# Stepwise substitution of a minibinder against a Strongyloidea protein

The target was an AMP-binding enzyme C-terminal domain-containing protein from Strongyloidea, possibly represented by a single domain.

Target sequence: MDEEGSIEIVANKEDLIYDNNNGLVEHWNIERLLNQNDLIKGVQVVSIGRGQPVTAVCVLRNSQTNISHVRSELVAMCKKHMFPIPDRFAFVHDFPRIHTKIQKYRIREMLREGRISVY

Starting minibinder sequence: ELTLKKLARLVRKAVKKNKDPDDIKKFLPKLFKEEVDIELPEVKLYPLPLSGGYAIEFPDLKVIDDDGEELDGVVVPFRLKR

All structures, and every verdict on whether a change improved, impaired or maintained binding, came from computation rather than measurement.

Round 1. Val75Ala, in the binder's fifth strand, ranked better than the starting design and became the incumbent. Like valine, alanine made a backbone-to-backbone hydrogen bond with target Ala11 and rested against target Leu16, while binder Val76 gained contact with target Val10. The smaller side chain may have let the strand settle more comfortably against the target.

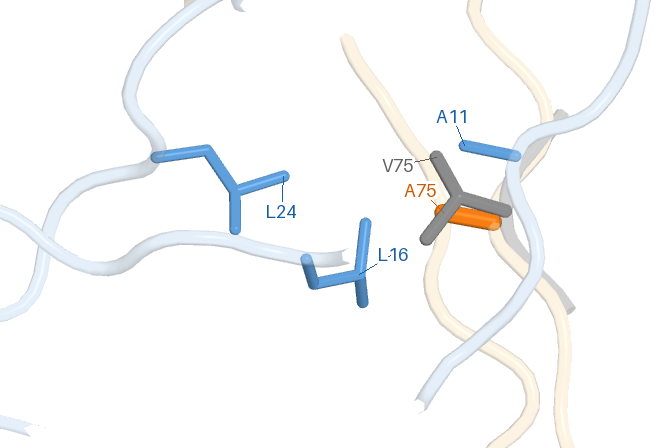
Val75Ala, with the old side chain in gray, the new one in orange, and target Ala11, Leu16 and Leu24 in blue. Each close-up shows one of several predicted models, with close polar atoms joined by dashes; the description keeps to bonds found in a majority of the models.

Round 2. Val15Ile, in the first helix, left predicted binding about the same and was not kept. Valine had grazed target Ile7, whereas isoleucine found no consistent partner. Elsewhere, binder Leu4 and Val76 shifted from target Val10 to Ile9, and binder Pro77 met target Val10, an apparently even exchange of nonpolar contacts.

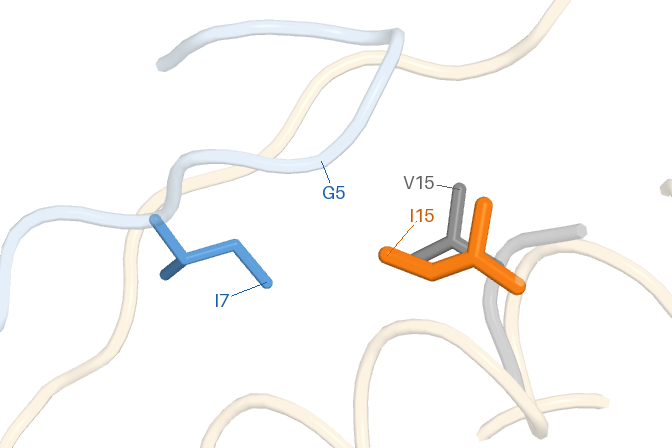
Val15Ile, shown with target Gly5 and Ile7.

Round 3. The calculation favored Pro77Gln, in the fifth strand, and it was carried forward. Proline had lain against target Ile9 and Trp28. Glutamine paired its backbone with that of target Glu8, hydrogen-bonded to target Glu8 and Trp28, and packed against target Val10 and Trp28. Proline lacks a backbone amide hydrogen, so its replacement plausibly extended the pairing between the chains, although the polar side chain and shifts in packing elsewhere may also have contributed.

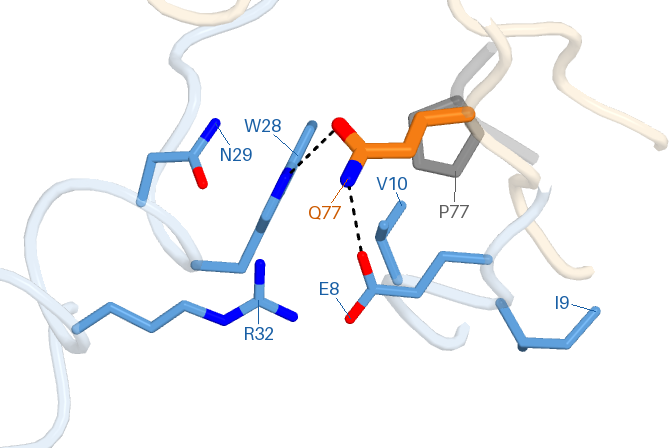
Pro77Gln among target Glu8, Ile9, Val10 and Trp28.

Round 4. With Ala75Met, predicted binding was far weaker than for the incumbent. Methionine preserved the backbone hydrogen bonds that alanine by now made with target Val10 and Ala11, and extended its packing from target Leu16 to Val10 and Leu24 as well. These added contacts probably reflected crowding in a space suited to a small residue.

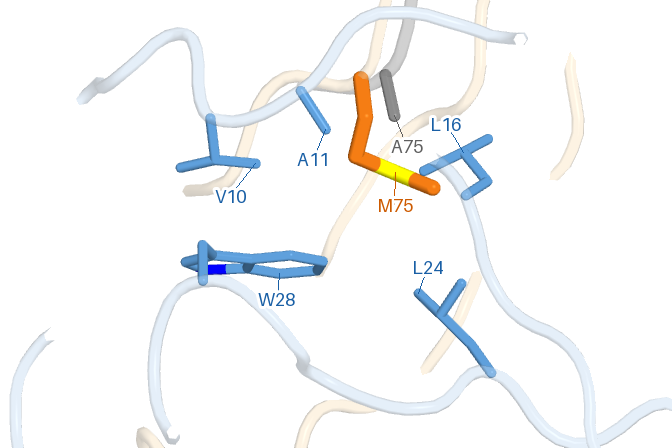
Ala75Met beside target Val10, Ala11, Leu16 and Leu24.

Round 5. Ala75Arg ranked far worse, and alanine stayed. The variant could not be placed reliably on the target, leaving no contacts to compare. A long, charged side chain would presumably be hard to accommodate where alanine's methyl group had met target Leu16.

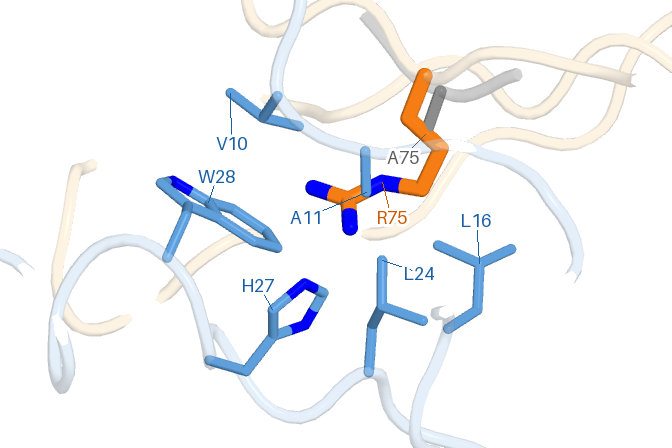
Ala75Arg, drawn with target Val10, Leu16, Leu24 and Trp28.

Round 6. Leu48Arg, in the first strand, was predicted to weaken binding greatly and was discarded. Leucine had packed against target Glu26 and Trp28, but the arginine variant gave no trustworthy bound arrangement. Although a nearby glutamate might seem to invite a positive charge, the result suggested that leucine's nonpolar fit mattered more.

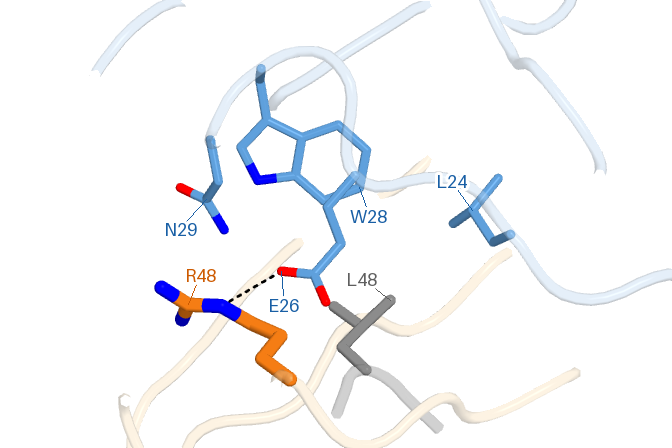
Leu48Arg, shown with target Leu24, Glu26 and Trp28.

Round 7. Arg12Trp, in the first helix, ranked about level with the incumbent, which stood. Tryptophan maintained arginine's contact with target Ile7 and also reached target Glu4. Neither a positive charge nor a large aromatic surface seemed decisive here.

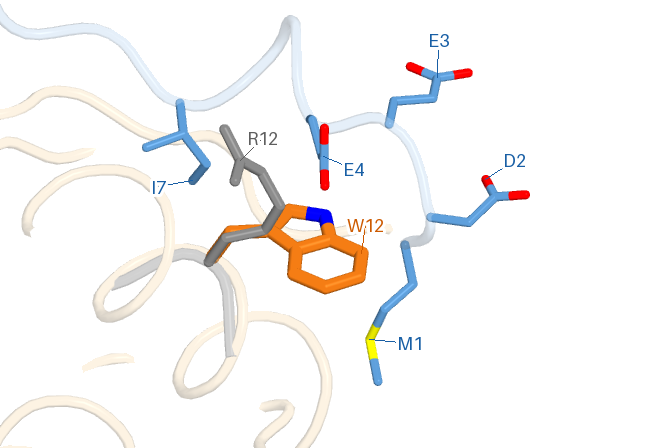
Arg12Trp near target Asp2, Glu4 and Ile7.

Round 8. Ser51His, in a binder loop, was predicted to strengthen binding and was adopted. The backbone hydrogen bond to target Glu26 persisted, but serine's side-chain bond to that residue disappeared, as did the packing of binder Val76 against target Ile9. The contacts did not explain the improvement.

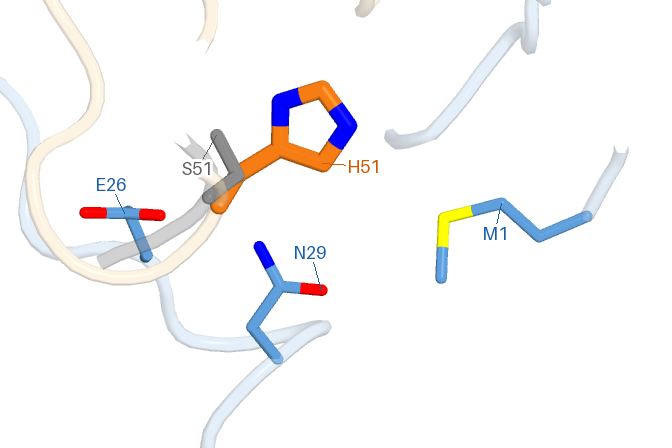
Ser51His with target Glu26 and Asn29.

Round 9. Glu57Asp, in the second strand, ranked worse and was dropped. Aspartate retained the hydrogen bond to target Tyr18 but lost glutamate's contact with target Leu16, while binder Tyr46 gained packing against target Tyr18. Shortening the side chain by a methylene group probably removed useful nonpolar contact.

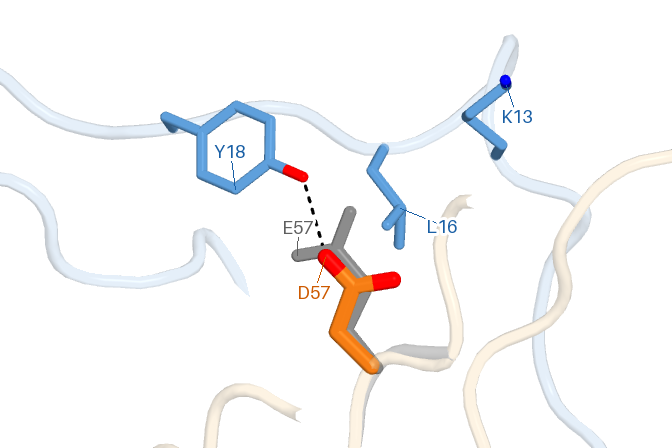
Glu57Asp alongside target Lys13, Leu16 and Tyr18.

Round 10. The loop substitution Leu50Gln made little difference to predicted binding, so leucine remained. Both residues hydrogen-bonded through the backbone to target Glu26 and lay against target Glu26, Phe83 and Pro84. This site appeared to tolerate a polar side chain of similar size.

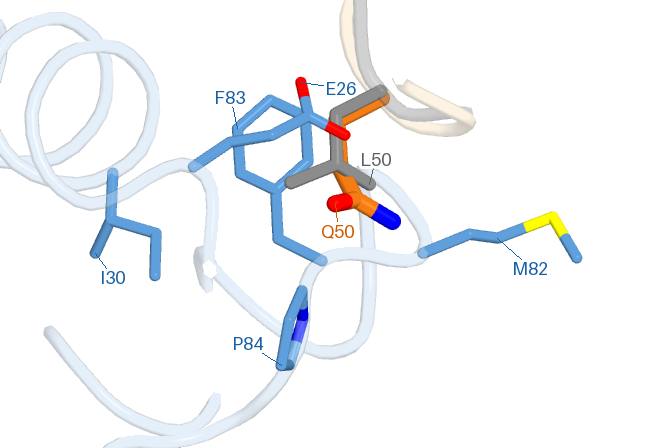
Leu50Gln beside target Glu26, Phe83 and Pro84.

Round 11. Ala75Tyr was strongly disfavored by the calculation. Tyrosine kept the backbone bonds to target Val10 and Ala11 and the contact with target Leu16, and added a hydrogen bond to target Tyr18. However, binder Glu57 lost its contacts with target Leu16 and Tyr18, and binder Tyr46 parted from target Gly23. The ring seemingly displaced its neighbors, further evidence of limited room at this position.

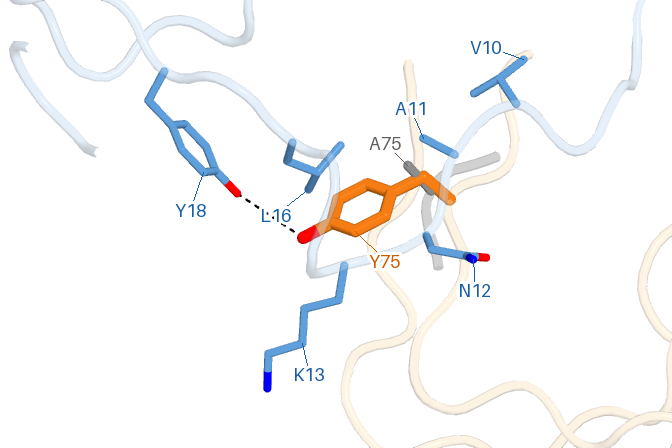
Ala75Tyr among target Val10, Ala11, Leu16 and Tyr18.

Round 12. Leu48Phe was expected to hurt binding severely and was not retained. Phenylalanine touched target Leu24 in addition to Glu26 and Trp28, but binder Leu50 lost its backbone bond to target Glu26 and its packing against target Glu26 and Phe83. New contacts, including hydrogen bonds from binder His51 to target Glu26 and the backbone of target His81, did not compensate. The larger ring may have pushed the adjoining loop out of place.

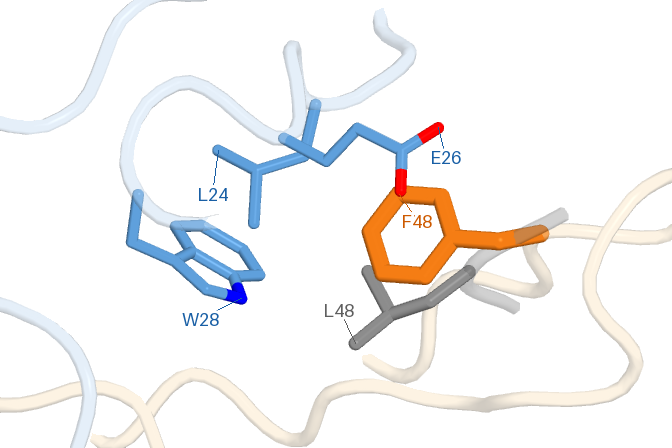
Leu48Phe with target Leu24, Glu26 and Trp28.

Round 13. Glu57Lys ranked far worse than the incumbent. Like glutamate, lysine contacted target Leu16 and hydrogen-bonded to target Tyr18, so its direct contacts did not account for the loss. A positive charge near target Lys13 may have been unfavorable, even though binder Asp72 gained a salt bridge to that residue. Packing also shifted elsewhere, with losses at target Ile7, Asn12 and Gly23 and gains at target Ile9 and Tyr18.

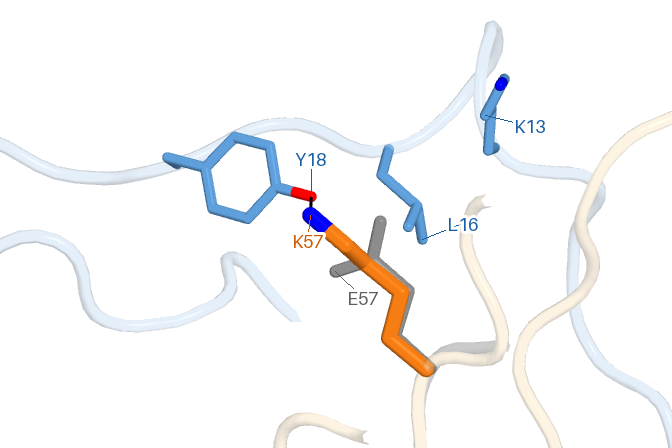
Glu57Lys near target Lys13, Leu16 and Tyr18.

Round 14. Val76Lys, in the fifth strand, made predicted binding much weaker and was rejected. Valine had only brushed target Ile7, Glu8 and Ile9, whereas lysine packed against them and hydrogen-bonded to the backbone of target Ile7. Meanwhile, binder Gln77 lost a hydrogen bond to target Glu8, binder Val15 its contact with target Ile7, and binder Asp67 its salt bridge with target Lys101. Fitting a long, charged residue beside the isoleucines apparently disturbed the wider interface.

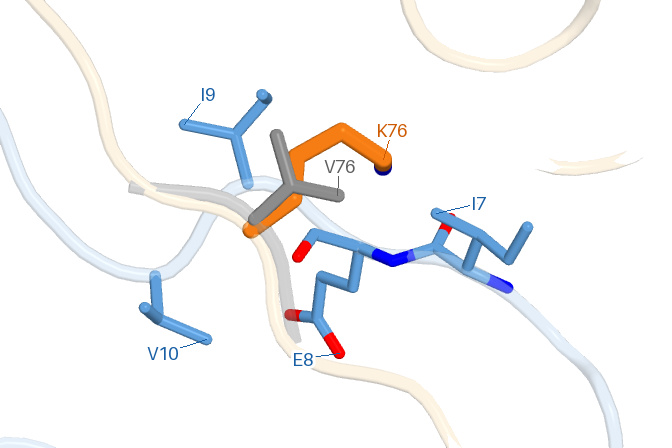
Val76Lys alongside target Ile7, Glu8 and Ile9.

Round 15. Leu50Ile was essentially neutral in the calculation, and the incumbent was unchanged. Isoleucine reproduced the backbone bond to target Glu26 and the packing against target Glu26, Phe83 and Pro84. Together with round 10, this suggested that the precise identity of a medium-sized side chain mattered little here.

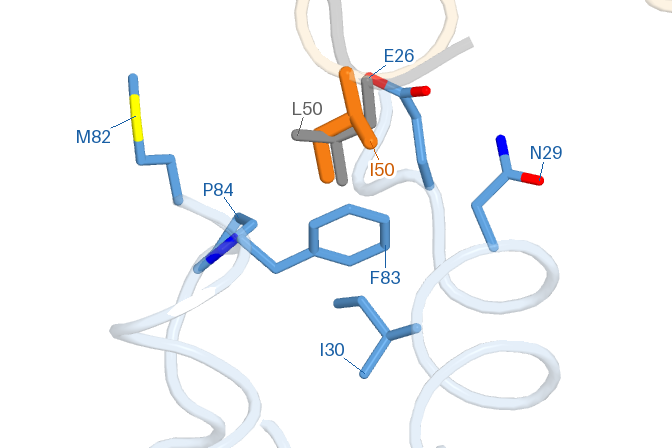
Leu50Ile, drawn with target Glu26, Phe83 and Pro84.

Round 16. Asp67Tyr, in a loop, ranked about the same and was not adopted. Aspartate's packing and salt bridge with target Lys101 gave way to glancing contact with target Thr100 and Lys101. The salt bridge therefore seemed to contribute little, as is common for charge pairs exposed to water.

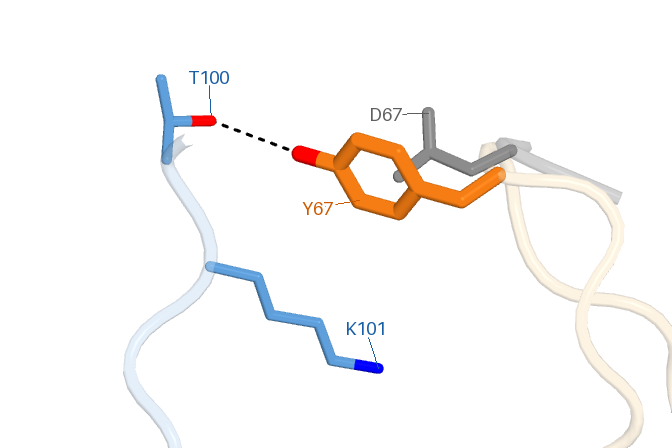
Asp67Tyr near target Thr100 and Lys101.

Round 17. Glu57Leu was expected to help binding and entered the incumbent. Leucine kept the contact with target Leu16 and gave up the hydrogen bond to target Tyr18. Binder Tyr46 gained packing against target Tyr18, but this had also occurred with aspartate and lysine and could not alone explain the gain. The variants together suggested a preference for an uncharged, nonpolar side chain able to reach target Leu16.

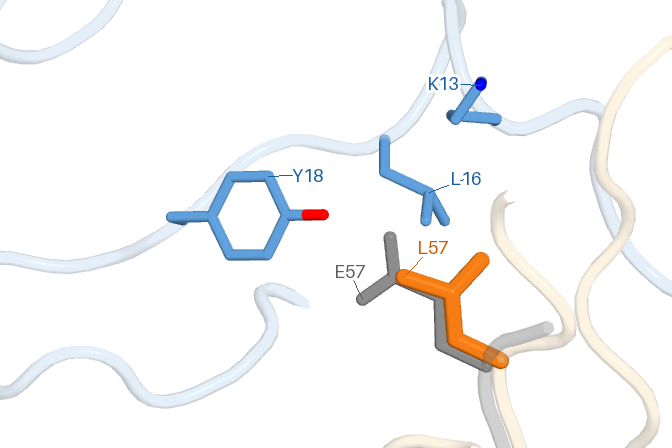
Glu57Leu with target Lys13, Leu16 and Tyr18.

The best design overall combined Ser51His, Glu57Leu, Val75Ala and Pro77Gln. It ranked far better than the starting design, and its interface was predicted with confidence.

Final sequence: ELTLKKLARLVRKAVKKNKDPDDIKKFLPKLFKEEVDIELPEVKLYPLPLHGGYAILFPDLKVIDDDGEELDGVAVQFRLKR

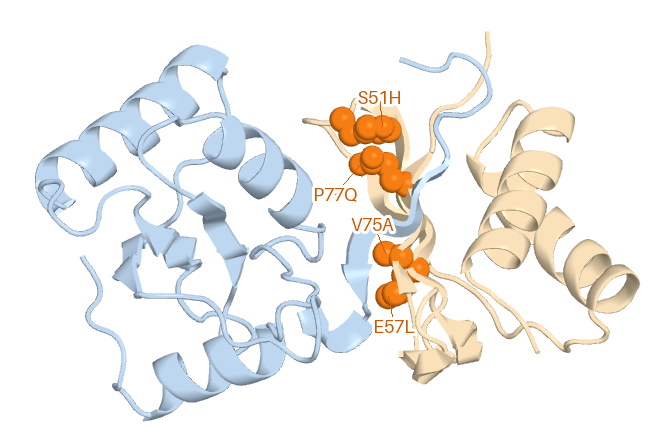
The whole final complex, with the target in pale blue, the binder in pale orange, and side chains that differ from the start as orange spheres.

Against this target, the predictions favored a binder whose fifth strand paired its backbone with target Glu8, Val10 and Ala11. Within that strand, they preferred a small residue, alanine, at position 75, and glutamine over proline at position 77, where both backbone and side chain could form hydrogen bonds. They also favored leucine at binder position 57, against target Leu16, and at position 48, against target Glu26 and Trp28. Histidine was preferred to serine at binder position 51 for reasons that remained unclear, while positions 12, 15, 50 and 67 tolerated the substitutions tried.

The calculation disfavored bulky residues at binder position 75, arginine or phenylalanine at 48, aspartate or lysine at 57, and lysine at 76. Several of these added contacts of their own and still ranked far worse, so the predictions favored side chains that fitted the available space without disturbing their neighbors.